The binder covers a patch of the transcription repressor NadR made up of strands, the loop that joins them, and a neighboring helical region. It is a 66-residue minibinder with three helices.

Target sequence: MNGDQRRLEILQSLQLAESAISANQFARQFGVSRQVIVGDVALLRAQGHNINATGKGYIINHSNSLKLERIIAVNHPPEQTRNELELLVSLGVIIRDVTVEHPVYGEITGQLNIASVQDIDDFLNNDVTLLSSLTDGIHLHTILCDNDAHYNKVIEALDHANLRYSN

Starting binder sequence: SKFSIEFFFAILFSPEATDEEYREAMKRFLEYLKKNNGENSPMYRFMKQFFDQIIERMEERRRRRQ

Folding the sequences together gives this model.
Amino acid sequence: MNGDQRRLEILQSLQLAESAISANQFARQFGVSRQVIVGDVALLRAQGHNINATGKGYIINHSNSLKLERIIAVNHPPEQTRNELELLVSLGVIIRDVTVEHPVYGEITGQLNIASVQDIDDFLNNDVTLLSSLTDGIHLHTILCDNDAHYNKVIEALDHANLRYSN
Amino acid sequence: SKFSIEFFFAILFSPEATDEEYREAMKRFLEYLKKNNGENSPMYRFMKQFFDQIIERMEERRRRRQ
Repeated sequence: MNGDQRRLEILQSLQLAESAISANQFARQFGVSRQVIVGDVALLRAQGHNINATGKGYIINHSNSLKLERIIAVNHPPEQTRNELELLVSLGVIIRDVTVEHPVYGEITGQLNIASVQDIDDFLNNDVTLLSSLTDGIHLHTILCDNDAHYNKVIEALDHANLRYSN
Repeated sequence: SKFSIEFFFAILFSPEATDEEYREAMKRFLEYLKKNNGENSPMYRFMKQFFDQIIERMEERRRRRQ
């Protein structure tokens, strides 16, 4: 396994991990010295990956610190669910989550992490019924935008498409 | 089967359903998704995470009543 492949696997392991992974654990896994792993992580950080060293090992911050998080409110009937998602990804935003109101338990948020038409297809699996039923009417999304100008374009597009809930 | 899913979804968002009815509806949804989409599918993971929040709040409310 060459260094590029090893670094990719380190990154993937950190992205999937629920807890910190130590340099020694990676060293054992890949059959290399601890120093090699420390160098690999340094290179991944230099490439822009948000990897933190803790007393228990490495973790990765899943939030994109270079993206602006904004909340949008939308309101549409179920048949517009795919059109909403496609519009948002076409504008270049990442749809991180959806928030809906449960009548007894209040706001519930589900993670989506949709950034492309392929992600939409993978999530819906050609059946929009569950998501569209869950999001019938008013619902919220956290989106990741480049900046406020980008966010304003998203708001304008939603208004033009009659998807935005504004009161 | 489609009717079955819509029925359990209607229960899940009914303000008049009991906690036992909510639990059964969530259980039936996850069984359906596991069978048809698989446990590793994005939709299963989404709904599981969504339902776990409801369950946590049910347990919190139950503890407050004690």

All structures and outcomes here are computed: a prediction, not an assay, decides each comparison. Each step mutates the template, the best design so far, and is judged against it. Residues numbered above 66 belong to the target, and all others named belong to the binder.

The first step is M58H, and predicted binding is weaker. Histidine keeps methionine's contact between helix 3 and target Y105 and adds a hydrogen bond to it. However, binder D19 loses its own bond to Y105, and F13 and P15 lose contact with target V100 and P103, respectively. These losses may outweigh the gains, and M58 stays.

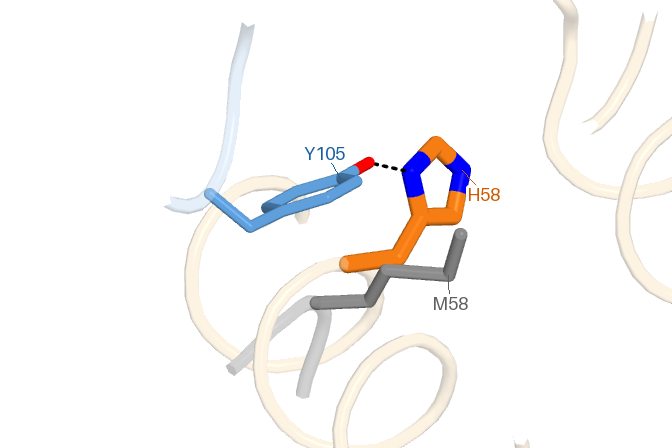
M58H beside target Y105, with the old side chain in gray, the new one in orange and the target in blue. These views use one predicted model apiece and draw its polar contacts as dashes; the text goes by what most predictions agree on, which may be fewer bonds.

R61Q leaves predicted affinity about the same. The arginine in helix 3 lies against target Y105 and hydrogen bonds to it, whereas glutamine hardly reaches it. That bond appears to contribute little, and the template is unchanged.

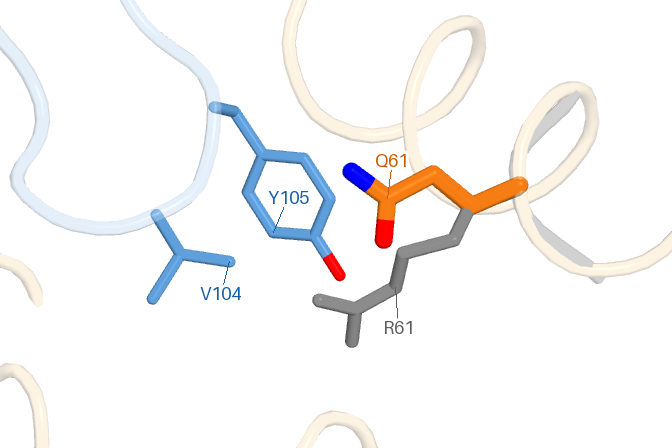
R61Q near target V104 and Y105, with the old binder laid onto the new pose.

Together, P15S, Y22W, Q49F and R57K are disfavored by the calculation. In helix 2, tryptophan covers the same target loop residues as tyrosine, while serine in the binder's loop only grazes target P103. In helix 3, F49 cannot make glutamine's hydrogen bond to the backbone of target T109, and K57 lacks arginine's bonds to the backbone of Y105 and E107. These lost bonds are a plausible cause, though no mutation is tested alone.

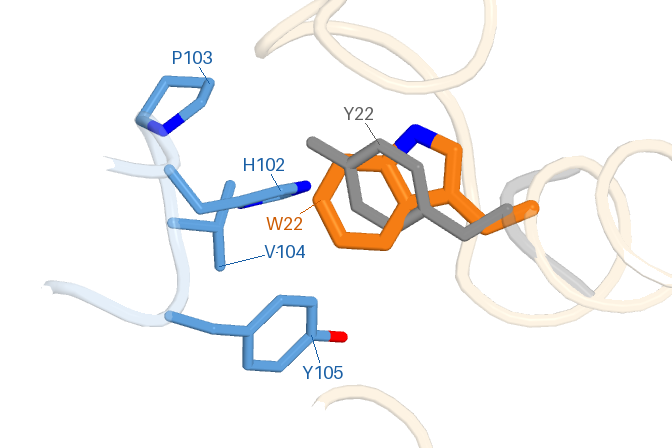
Y22W beside target H102, P103, V104 and Y105.

With E6L and F46E, predicted affinity is far lower. The binder can no longer be placed reliably on the target. In the template, E6 of helix 1 is peripheral, but F46 of helix 3 fills a hydrophobic pocket that includes target V98, L112, F123, L131 and L134. Burying a carboxylate there would cost its hydration, making F46E the likelier cause. Neither mutation is kept.

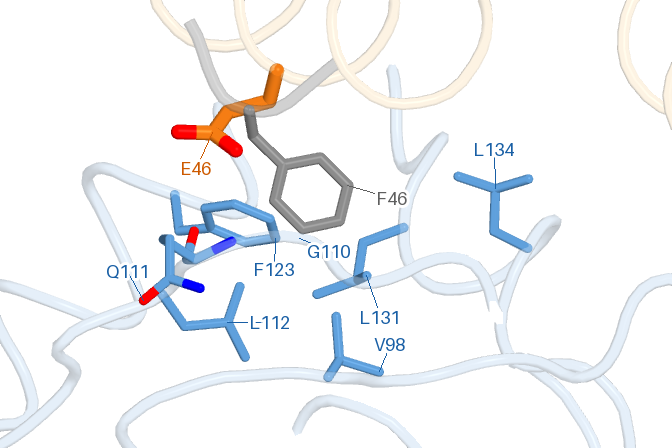
F46E with target V98, G110, Q111, L112, F123, L131 and L134.

F50M comes out ahead in the prediction. Phenylalanine at this helix 3 position meets target V100, I108 and L134; methionine gives up V100 but reaches T109 and G110 along the strand. Next to it, binder Q49 gains packing and a backbone hydrogen bond at target Q111. A flexible hydrophobic chain may follow the strand more closely than a rigid ring does. M50 joins the template.

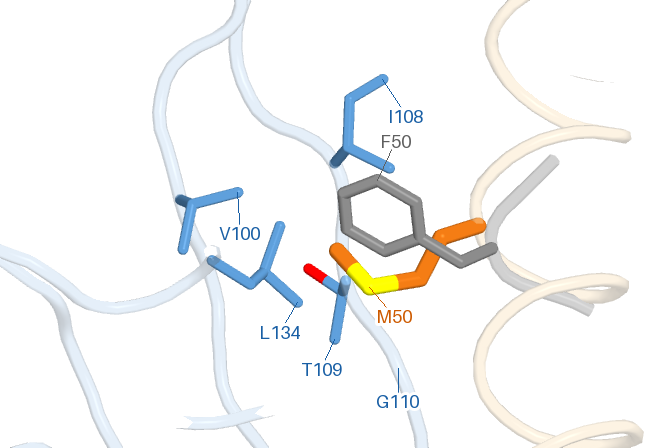
F50M among target V100, I108, T109, G110 and L134.

Predicted affinity decreases with D19I and F29W, both in helix 2. Isoleucine cannot replace aspartate's hydrogen bond to target Y105, and binder R61 also loses its bond to that tyrosine, bonding instead to the backbone of V104. Tryptophan rests on target L130 just as phenylalanine does. The disturbance around Y105 may be responsible, and the pair is dropped.

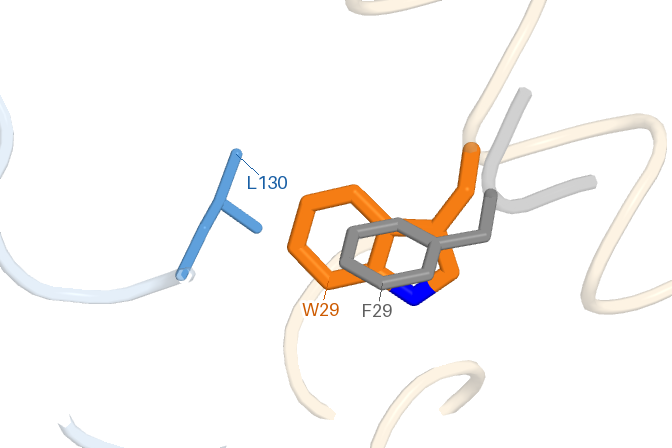
F29W beside target L130.

The combination of S14A, Y22F, M50Y and I54V is strongly disfavored by the calculation. Y50 returns to the contacts of the earlier phenylalanine, leaving target T109 and G110. F22 loses target V104, V54 loses H102, and A14 has no lasting contact. Thinner packing along both strand and loop could explain the drop, but the blame cannot be divided.

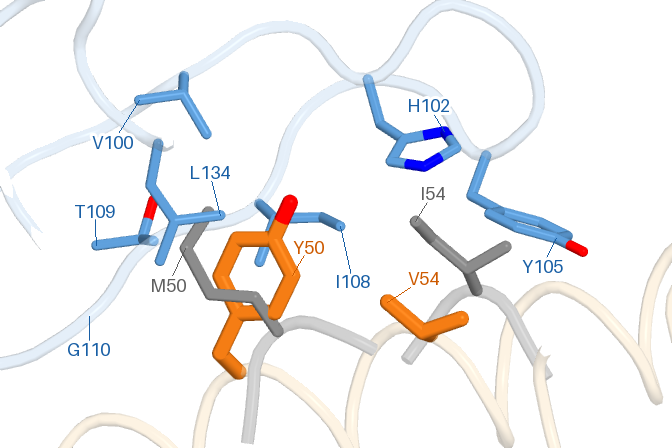
M50Y and I54V with target V100, H102, Y105, I108, T109, G110 and L134.

S14N makes no appreciable difference to predicted binding. Serine and asparagine both merely brush target P103 from the binder's loop, so S14 remains.

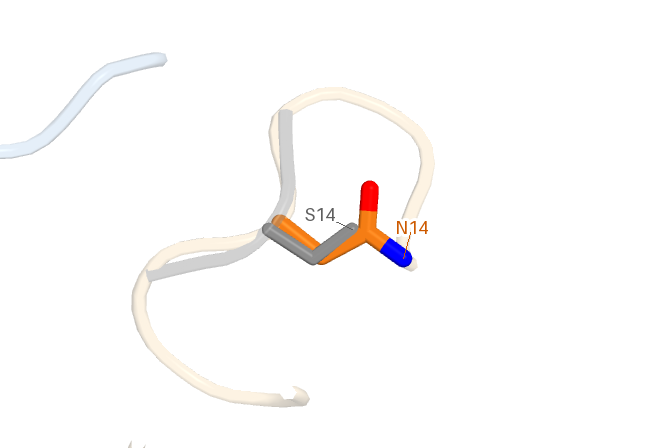
S14N, with no target residue close enough to be drawn.

For Q49L, the prediction is about level with the template. Leucine gives up glutamine's packing and backbone hydrogen bond at target Q111, while binder M47 gains contact with L130. Either the changes offset each other or the bond is worth little, as is common where water competes. Q49 is retained.

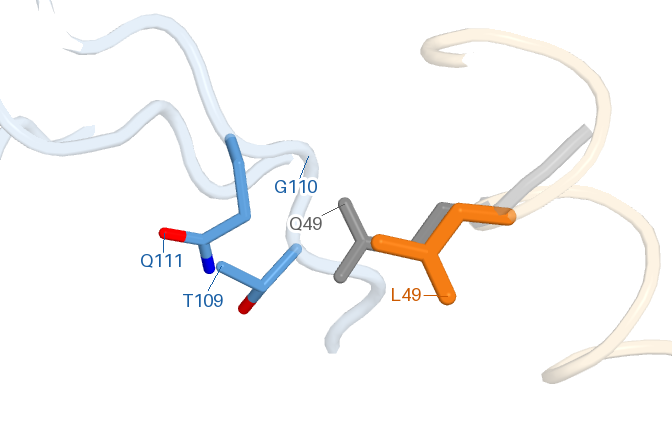
Q49L alongside target T109, G110 and Q111.

Pairing F9L with P42T leaves predicted affinity essentially unchanged. In helix 1, the smaller leucine holds on to target S133 but lets go of L134. In helix 3, threonine takes proline's place against F123. Neither is adopted.

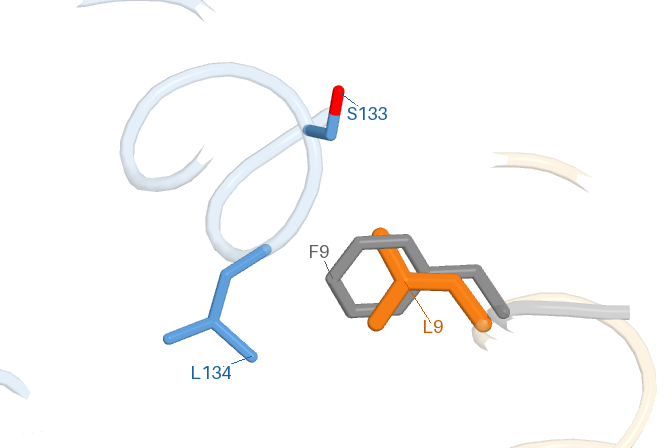
F9L near target S133 and L134, with the old binder laid onto the new pose.

F9L alone is also neutral in the calculation. Contact with target L134 again disappears, which suggests that binder position 9 need not supply it. The template keeps F9.

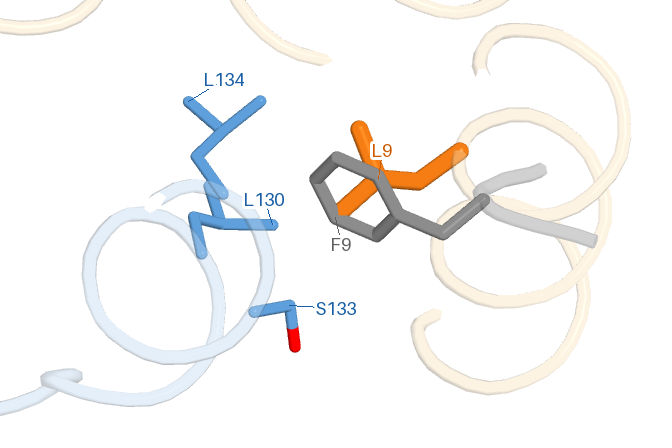
F9L with target L130, S133 and L134.

Predicted binding is weaker with D19E, M50F, I54V and R61A. Both E19 and A61 lose their predecessors' hydrogen bonds to target Y105, and V54 falls short of H102. M50F reverses a favored mutation and surrenders T109 and G110, so it probably accounts for part of the decline. The set is discarded.

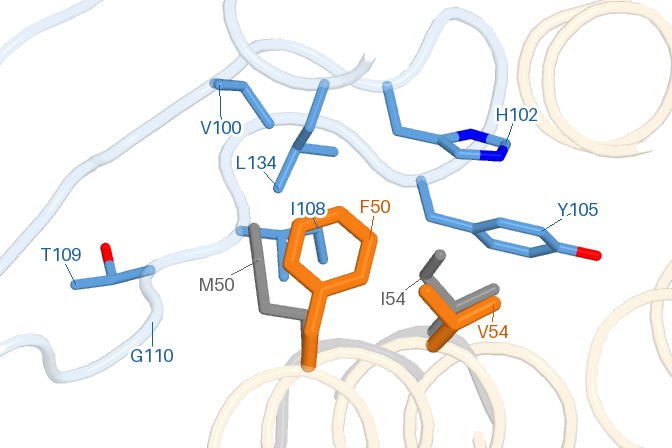
M50F and I54V among target V100, H102, Y105, I108, T109, G110 and L134.

With L12F and N37R, predicted affinity increases. In helix 1, F12 preserves the backbone hydrogen bond to target H102 and adds packing against H102 and I108, although neighboring F13 loses V100 and H102. In helix 2, asparagine scarcely reaches target N125, but the longer, positively charged arginine lies against it and forms a salt bridge with D127. Either mutation or both may supply the gain, and both enter the template.

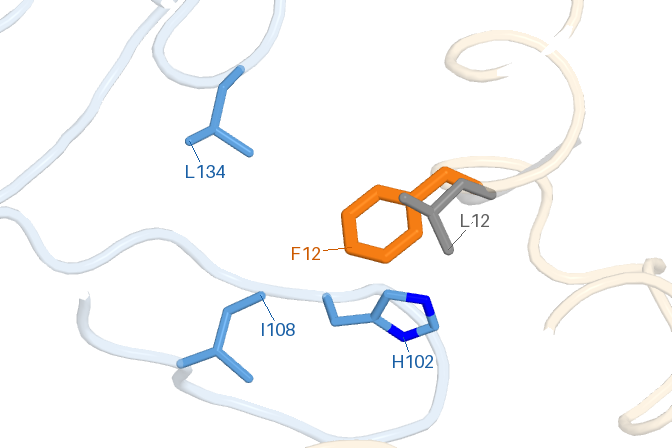
L12F beside target H102, I108 and L134.

D19Y and Q53L come out behind in the prediction. Y19 loses the hydrogen bond to target Y105 and finds no stable partner. L53, in helix 3, still touches I108 but has no amide with which to bond to the backbone of T109. Binder F12 and I54 also lose some packing. The original polar side chains seem better matched to these sites, and they stay.

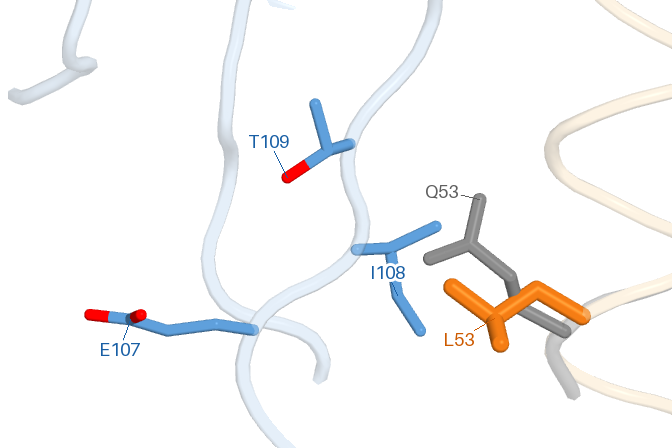
Q53L alongside target E107, I108 and T109.

Y22L combined with F46Y makes predicted binding much weaker. Leucine abandons nearly all of tyrosine's contact with target H102, V104 and Y105, and Y46 loses Q111 and L131. The binder shifts, breaking the bond from D19 to target Y105 and drawing F29 away from L130. Lost loop coverage and a hydroxyl in a hydrophobic pocket are both plausible causes. The template stands.

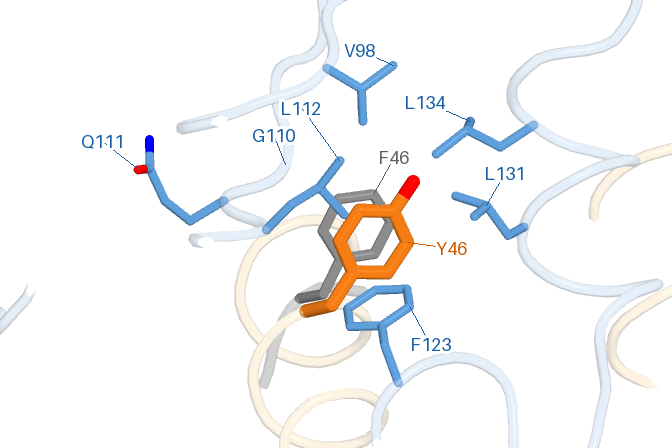
F46Y with target V98, G110, Q111, L112, F123, L131 and L134.

The set F13W, F29M, F46M and I54V is favored by the calculation. In helix 1, F13 touches only target L134, whereas tryptophan also reaches V100 and P103 and hydrogen bonds to the backbone of S133, as its indole NH allows. M29 maintains contact with L130. M46 covers less of the pocket than phenylalanine, but binder M50 now extends to target V98 and V100. V54 loses H102, as it does in two disfavored sets. The gain may come from W13 and from redistributed packing, although no contribution is isolated. All four mutations are carried forward.

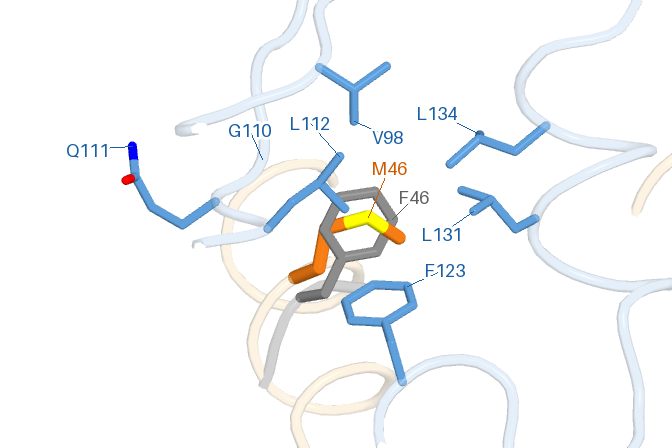
F46M with target V98, G110, Q111, L112, F123, L131 and L134.

Predicted affinity decreases sharply with F12L, M50G, Q53M and M58W. No reliable arrangement of the complex emerges, so only the old contacts offer clues. Glycine removes a side chain that spans the target strands and L134, and it also tends to destabilize helices. M50G is therefore the leading suspect, though F12, Q53 and M58 all touch the target too.

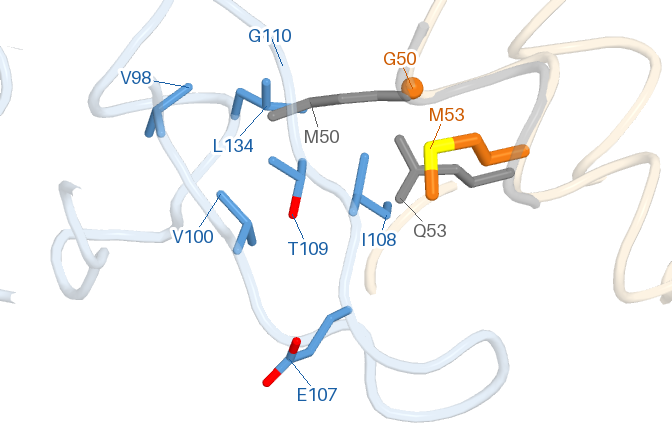
M50G and Q53M with target V98, V100, E107, I108, T109, G110 and L134.

The best design overall carries L12F, F13W, F29M, N37R, F46M, F50M and I54V. Its complex is modelled with confidence, and its predicted binding is far stronger than that of the starting design.

Final binder sequence: SKFSIEFFFAIFWSPEATDEEYREAMKRMLEYLKKNRGENSPMYRMMKQMFDQVIERMEERRRRRQ

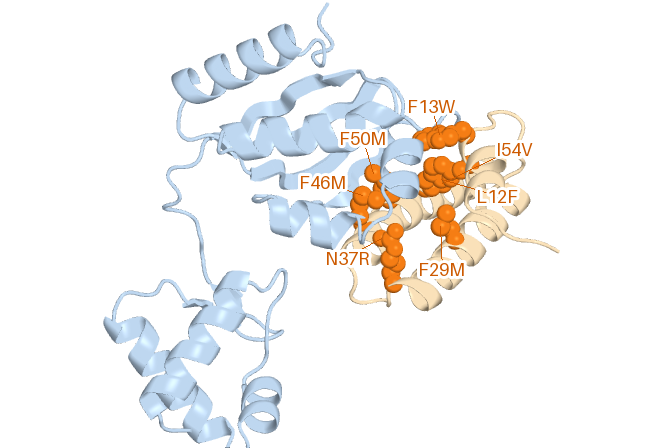
The whole final complex, with the target in pale blue, the binder in pale orange and the side chains that differ from the start as orange spheres.

Against this surface of NadR, the predictions favor a hydrophobic center on helix 3. Binder position 50 prefers methionine to phenylalanine, the only gain traced to a single mutation, while position 46 accommodates either against target F123 and L134. Aromatic F12 and W13 extend the packing toward H102 and P103, M29 covers L130, and R37 reaches the rim at N125, with a bond to the backbone of F123 in the final model. Support for these four comes only from combined mutations.

Around that center, the favored designs keep Y22 against the target loop, D19 bonded to Y105, and Q53 and R57 bonded to the target backbone. Positions 9, 14, 42, 49 and 61 tolerate at least some substitution. The changes to avoid, each seen within disfavored combinations, are a charge or hydroxyl at 46, glycine or tyrosine at 50, a smaller side chain at 22, and the loss of hydrogen bonds at 19, 53 or 57. Histidine at 58 is disfavored on its own, a reminder that a new hydrogen bond need not raise predicted affinity when neighboring contacts are lost.